# Designing a nanobody against YfcL

The target is YfcL, a protein from Gammaproteobacteria, and the binder is a nanobody of 112 residues. Every structure and binding outcome here is predicted by computation, and none is measured.

Target sequence: MTDFWTKTETLLREMEADEEYDLFAIGYVIPQVALAHQQFDDVADPAQTVRDYVAHCMTQDNIEQADQRLIQQVLDAALQ

Starting nanobody: EVQLVESGGGLVQAGGSLRLSCVASGIELEDDIVAWYRQPPGNERDWVATILRGGTLYADSVKGRFTVSRDNAKNTLYLQMNSLEPEDTATYYCWDDEFQIWGQGTLVTVSS

A model of the two together, with the target as the first chain:
Amino acid sequence: MTDFWTKTETLLREMEADEEYDLFAIGYVIPQVALAHQQFDDVADPAQTVRDYVAHCMTQDNIEQADQRLIQQVLDAALQ
Amino acid sequence: EVQLVESGGGLVQAGGSLRLSCVASGIELEDDIVAWYRQPPGNERDWVATILRGGTLYADSVKGRFTVSRDNAKNTLYLQMNSLEPEDTATYYCWDDEFQIWGQGTLVTVSS
């Protein structure tokens, strides 16, 4: 049985090879998923936790709105 | 109108405690990503603590000393600050990610 974290990390690697997604946005999300996994392993809704954690990180990093939209597109695709 | 209003700041001696409040109006904080930031005099705004649905996050510099919490019935975010140090001197701001808004800030001064 493949858990949420393994599935999500695998899908992000596949998306990294896909020209449809912005490389900065994918490169931003991948490490944040790994960090969220380390900090929130036993949560009830890990997909929402990833969304929340990335949003928190974007605020810390002062990510511009245009890049936030690209990051959101990656999250939407990876966390279906 | 949508607002976040911080209060509870003031002058405290090193080793002391303060509790900050951030009252929201025009929005509900429940289930939002909410956070505390601080801006030391003459410096950039630094992250302090965040409440997510999955739990809470703290900056390394405040872990074990500060506790963030939320009272949904009062629509209020709190920051309990213990064992305060002069380095904690800053204007403290609350942030709601859903609405992308900041409060006006409350000044905390920690004297040695």
């Amino acid at each position: 049985m493949t858990d949420f974290w393994t599935k999500t990390e695998t899908l992000l690697r596949e998306m990294e090879a896909d020209e449809e997604y912005d490389l900065f946005a994918i490169g931003y999300v991948i490490p944040q998923v790994a960090l969220a996994h380390q900090q929130f392993d036993d949560v009830a809704d890990p997909a929402q936790t990833v969304r929340d954690y990335v949003a928190h990180c974007m605020t810390q990093d002062n990510i511009e709105q245009a890049d936030q939209r690209l990051i959101q597109q990656v999250l939407d695709a990876a966390l279906q | 109108e949508v607002q976040l209003v911080e209060s509870g700041g003031g002058l405290v001696q090193a080793g002391g405690s303060l509790r900050l409040s951030c009252v929201a109006s025009g929005i509900e904080l429940e289930d939002d990503i909410v956070a505390w930031y601080r801006q030391p005099p003459g410096n950039e705004r630094d992250w302090v603590a965040t409440i997510l649905r999955g739990g809470t996050l703290y900056a390394d510099s405040v872990k074990g000393r500060f506790t963030v919490s939320r009272d949904n019935a009062k629509n209020t975010l709190y920051l309990q600050m213990n064992s305060l140090e002069p380095e904690d001197t800053a204007t403290y701001y609350c942030w709601d990610d859903e609405f992308q808004i900041w409060g006006q800030g409350t000044l905390v001064t920690v004297s040695s």

Residues are numbered sequentially along each chain, without an antibody numbering scheme. The target site combines a helical face bearing D52, Y53, H56, T59 and Q60 with loop residues F40, V43, A44 and D45. Swaps always refer to the binder. Each design is built on and compared with the current lead, initially the starting nanobody.

## Design 1

With I33R, R53G, G54R and L57V, predicted affinity decreases sharply. No reliable pose emerges. In the lead, binder I33 in CDR1 touches target D52, while L57 in CDR2 rests against target F40, Y53 and H56. Disturbing either could matter, but the swaps cannot be separated.

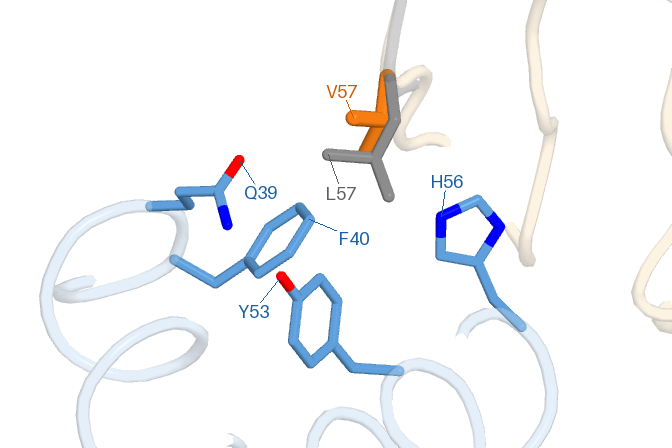
L57V laid onto the earlier pose near target F40, Y53 and H56, with the old side chain gray, the new one orange and target residues blue. Here and below, any dashes link polar atoms that lie close in one sampled model; the discussion ignores those that don't recur across predictions.

## Design 2

D97E, in CDR3, leaves computed binding about level. The longer acid keeps the hydrogen bond to target T59, while binder W95 loses its packing against that residue. The lead stays.

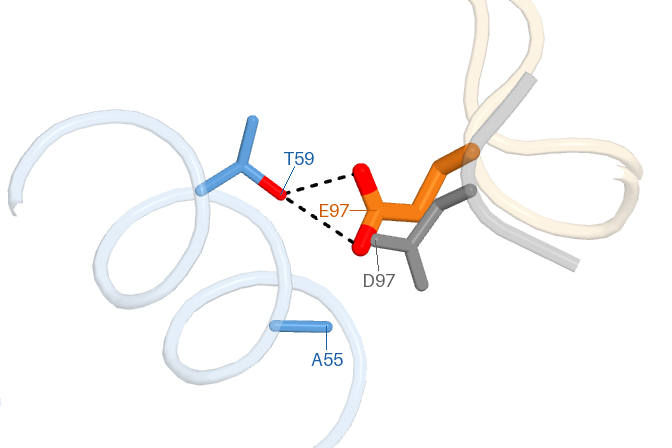
D97E beside target A55 and T59.

## Design 3

L52G, R53K and G55S are together predicted to weaken binding greatly. The complex cannot be modelled with confidence. Glycine removes the CDR2 leucine side chain that lies against target F40, D52 and Y53, a plausible cause, though not an isolated one.

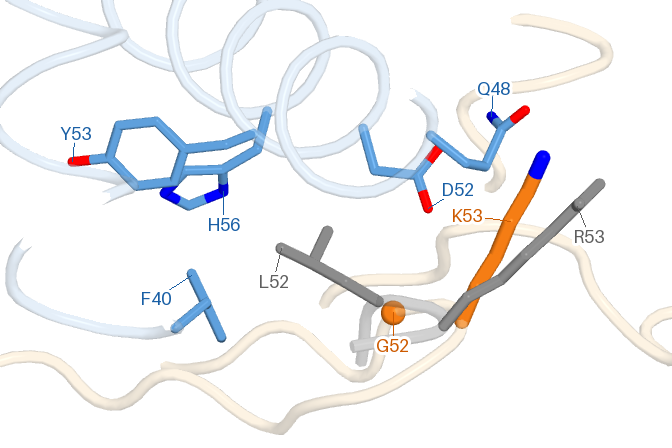
L52G and R53K overlaid on the earlier pose, near target F40, Q48, D52 and Y53.

## Design 4

With I33V, predicted affinity increases substantially. Valine still touches target D52, and the contact changes lie elsewhere. Binder Y37 gains a hydrogen bond to the backbone of target Q60. At target T59, binder W95 replaces D97 as hydrogen-bond partner and W102 adds packing. The smaller side chain may let the nanobody settle better against the helix. This becomes the current lead.

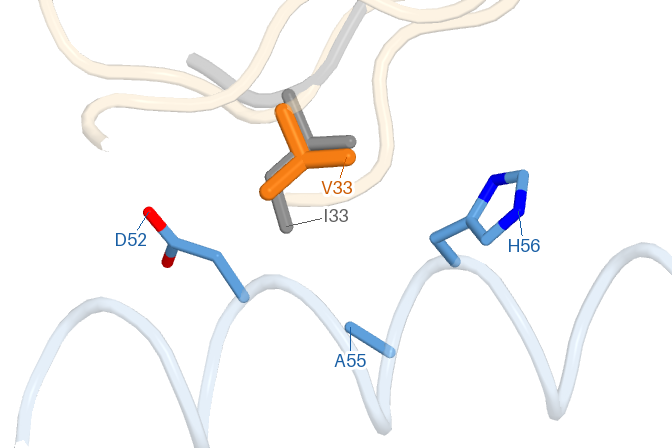
I33V beside target D52, A55 and H56.

## Design 5

Computed binding goes down steeply with V33M, L57M and D97F. No dependable pose remains. Flexible methionines replace branched side chains at target D52 and F40, and a bulky ring arrives near target T59. Any of these might spoil the fit.

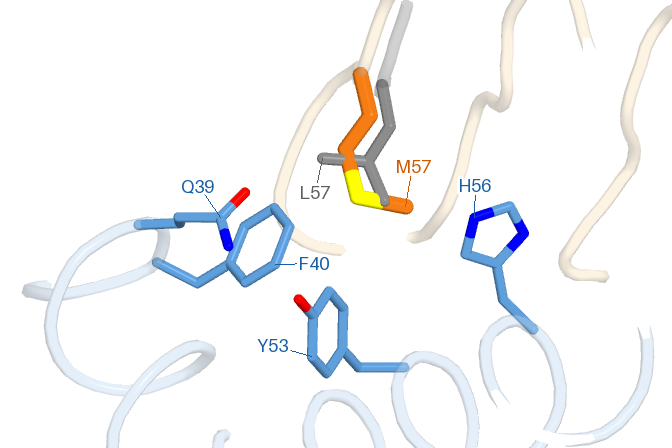
L57M with target Q39, F40, Y53 and H56.

## Design 6

L57I is expected to reduce affinity. Isoleucine meets the same target residues, F40, Y53 and H56, yet the binder's Y37, W95 and W102 contacts gained in design 4 disappear. Branching closer to the backbone may subtly change how the nanobody sits.

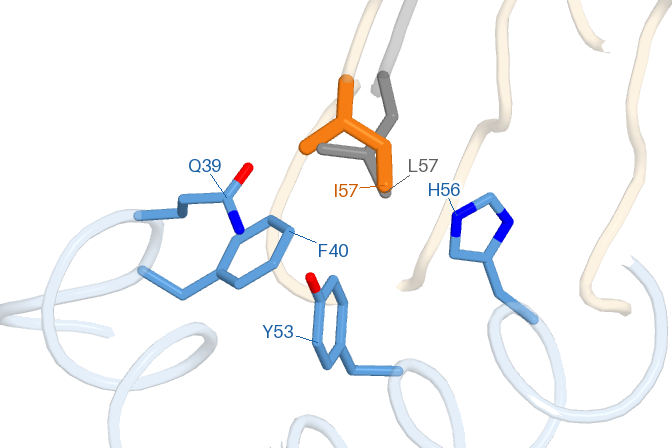
L57I beside target F40, Y53 and H56.

## Design 7

For L57F, predicted affinity decreases markedly. The binder no longer has a trustworthy placement. Phenylalanine might seem a natural partner for the rings of target F40, Y53 and H56, but it is probably too large or rigid for the space leucine fills.

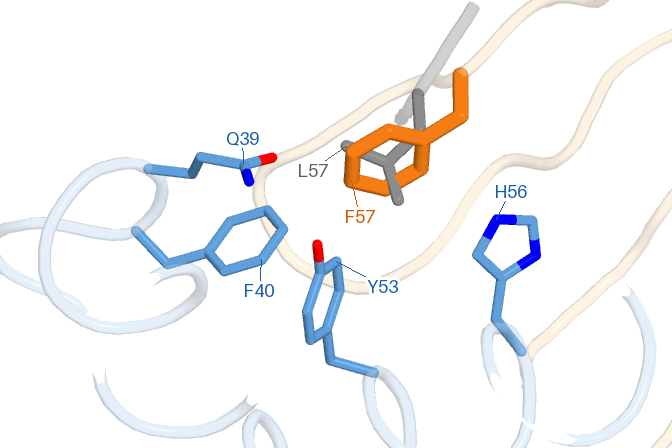
L57F with target F40, Y53 and H56.

## Design 8

L52I, G54A and G55Y are expected to reduce affinity severely. The pose becomes uncertain. Both CDR2 glycines only graze target F40 in the lead, but glycine permits backbone turns that other residues resist. Loop strain or the reshaped side chain at binder position 52 could be responsible.

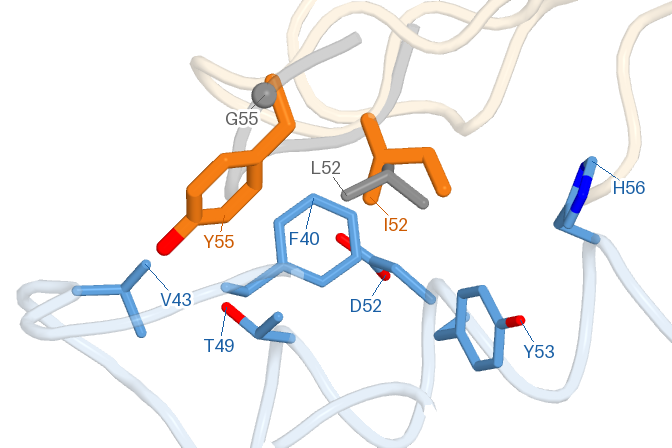
L52I and G55Y superimposed on the earlier pose, near target F40, D52 and Y53.

## Design 9

L29I, R53S and G54Q are predicted to strengthen binding. Binder Q54 reaches where glycine hardly touched, nestling against target V43 and D45 and hydrogen bonding to T49 and the backbone of A44 and D45. Its amide suits this role because it can both donate and accept hydrogen bonds.

Binder S53 gives up arginine's contact with target Q48 and salt bridge to D52, but keeps the backbone hydrogen bond to D52 and adds a side-chain one. Binder I29 makes no lasting contact, and Y37 loses its bond to target Q60. All three swaps pass into the new lead and share the credit.

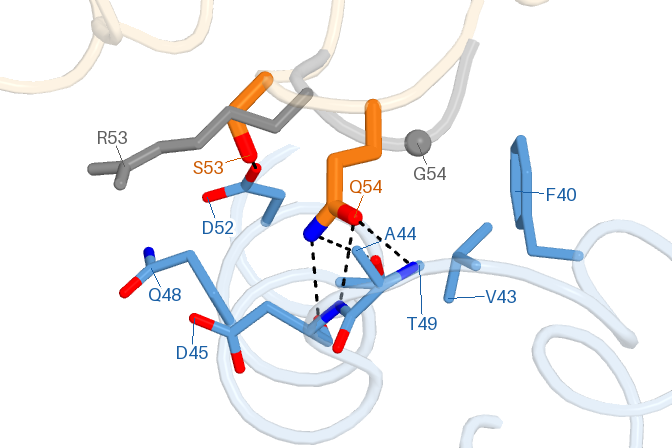
G54Q and R53S with target V43, A44, D45, T49 and D52.

## Design 10

With V33L, L52R, S53E and L57E, computed binding goes down drastically. No convincing complex forms in the model. Charges replace both leucines that cover target F40, and an acid replaces the serine bonded to acidic target D52. Buried charge and repulsion are both plausible explanations.

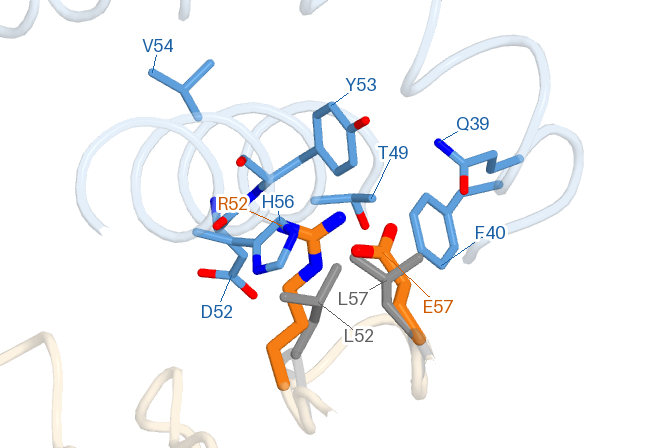
L57E and L52R laid onto the earlier pose, near target F40, D52, Y53 and H56.

## Design 11

Q54T is predicted to weaken binding considerably. Threonine keeps only the contact with target V43, losing glutamine's hydrogen bonds to A44, D45 and T49. The pose shifts, and binder S53 loses its backbone bond to target D52. Although polar, threonine appears too short to do glutamine's job.

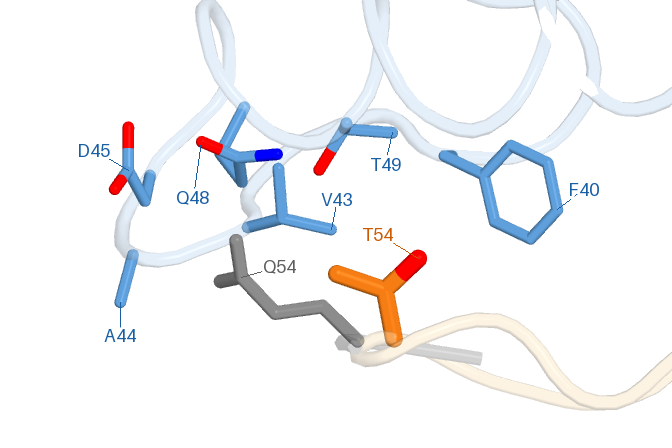
Q54T beside target V43, A44, D45 and T49.

## Design 12

Predicted affinity increases with D32K, D97E, F99N and Q100K. Where aspartate only brushed the helix, binder E97 leans on target A55 and hydrogen bonds to T59. Binder W95 loses its bond to T59, and Y37 its packing there. Binder K32 and N99 make no persistent contact, and K100 just skims target T59 and Q68.

D97E alone made little difference on an earlier lead, so added positive charge facing an acidic target may contribute. All four swaps are carried forward as the current lead.

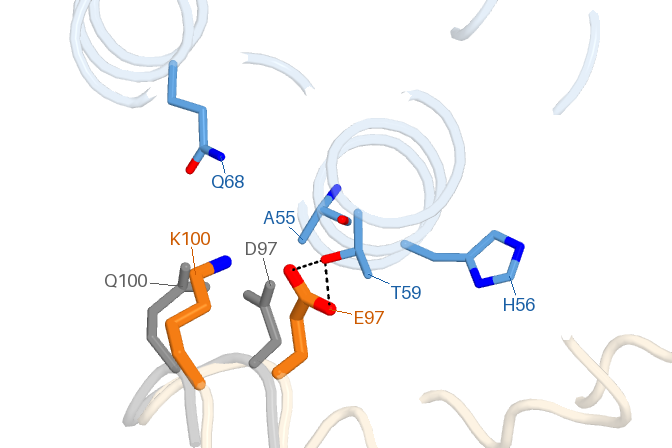
D97E and Q100K with target A55, T59 and Q68.

## Design 13

V33T, S53G and Q54K bring a large decrease in predicted affinity. The pose is unresolved. Glycine lacks the hydroxyl that bonds to target D52, lysine cannot copy the amide's bonding at the target loop, and threonine makes binder position 33 more polar. Their separate effects are unknown.

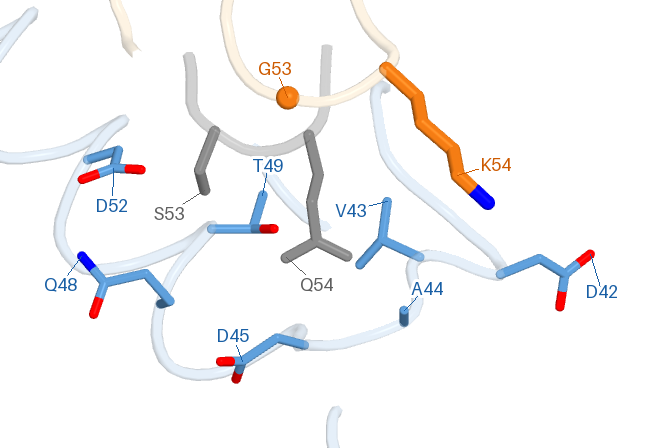
Q54K and S53G with target A44, D45, T49 and D52.

## Design 14

V33E, T50N and G55K are expected to reduce affinity greatly. The model finds no secure placement. Glutamate would put an acid beside target D52, and asparagine may not reproduce the packing and hydrogen bond of binder T50, in CDR2, with target H56.

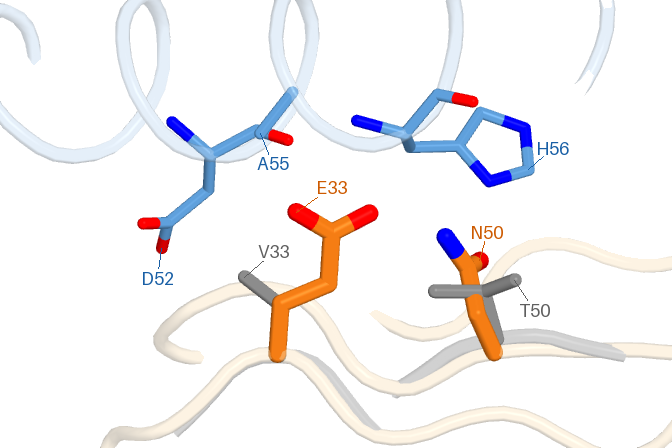
T50N and V33E overlaid on the earlier pose, near target D52, A55 and H56.

## Design 15

Computed binding goes down sharply with Q54E, L57V and E97N. The pose moves. Binder E54 retains bonds to the target loop's backbone but loses T49, and its charge may sit poorly near target D45. Binder V57 keeps only target F40, while N97 holds target T59 but loses A55. The damage may be shared.

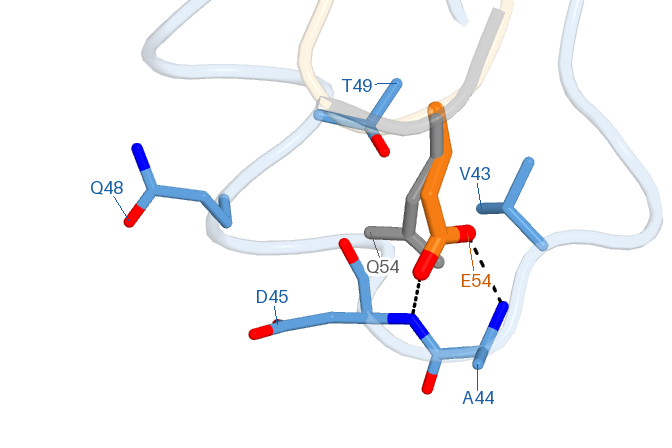
Q54E beside target V43, A44, D45 and T49.

## Design 16

Together, T50A, G55R and T56R are predicted to weaken binding severely. No credible pose is found. Alanine cannot make threonine's hydrogen bond to target H56, and the arginines may crowd CDR2 beside target F40. Extra positive charge evidently does not guarantee a gain.

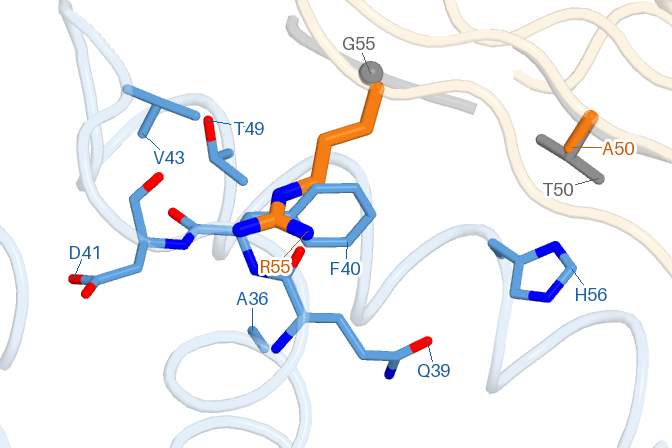
G55R and T50A superimposed on the earlier pose, near target F40, D41 and H56.

## Design 17

With L57V alone, predicted affinity decreases. The shorter valine still meets target F40 and H56 but misses Y53, which binder L52 now touches instead. Alongside the isoleucine and phenylalanine results, this suggests that the spot favors leucine's particular length and shape.

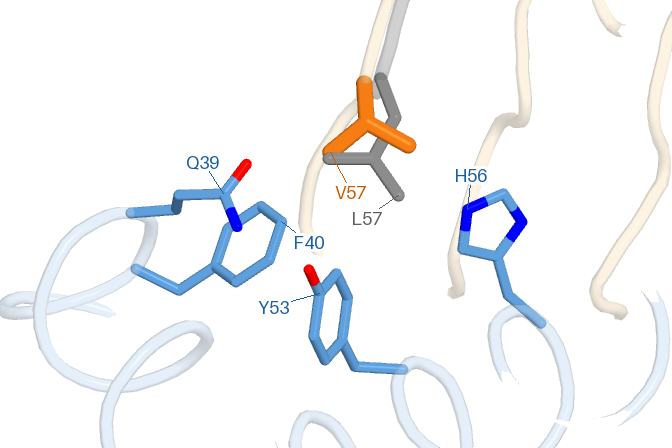
L57V beside target F40, Y53 and H56.

## Design 18

E28S leaves predicted affinity essentially unchanged. Neither residue at this CDR1 position holds a steady contact with the target, and the current lead is kept.

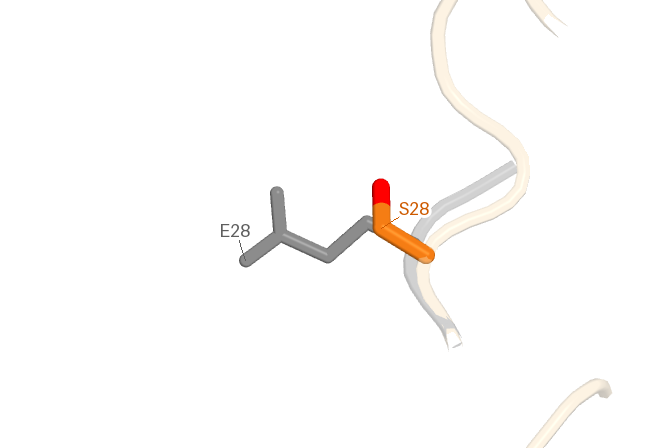
E28S, with no target residue close enough to be drawn.

## What this target wants from a binder

Design 12 is the best overall, with predicted affinity far above the start and a confidently modelled interface. It carries L29I, D32K, I33V, R53S, G54Q, D97E, F99N and Q100K.

Final nanobody: EVQLVESGGGLVQAGGSLRLSCVASGIEIEDKVVAWYRQPPGNERDWVATILSQGTLYADSVKGRFTVSRDNAKNTLYLQMNSLEPEDTATYYCWDEENKIWGQGTLVTVSS

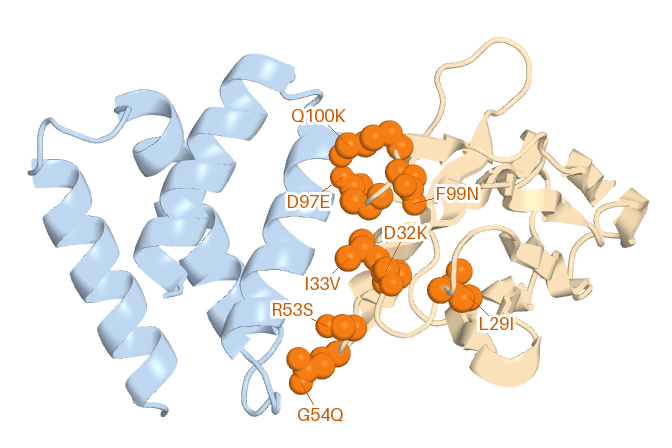
The final complex, with the target pale blue, the binder pale orange and side chains that differ from the start as orange spheres.

The predictions favor an interface centred on CDR2. Binder L52 and L57 provide nonpolar cover for target F40, with L57 also fitting against target Y53 and H56. Binder Q54 offers a long, neutral amide to the target loop and T49. Small hydroxyl side chains, binder T50 and S53, bond to target H56 and D52 respectively, though neither is tested alone.

Around this core, the predictions favor a compact valine at binder position 33, beside target D52. Binder W47, in the framework, covers target H56 and Q60, while W95 and E97 in CDR3 engage target T59.

The clearest things to avoid are a shorter, bulkier or differently branched residue at binder position 57, and threonine in place of Q54. Combinations that put acids beside target D45 or D52, or replace binder L52 or G55, also fare poorly in the predictions, although no single swap can be blamed for those.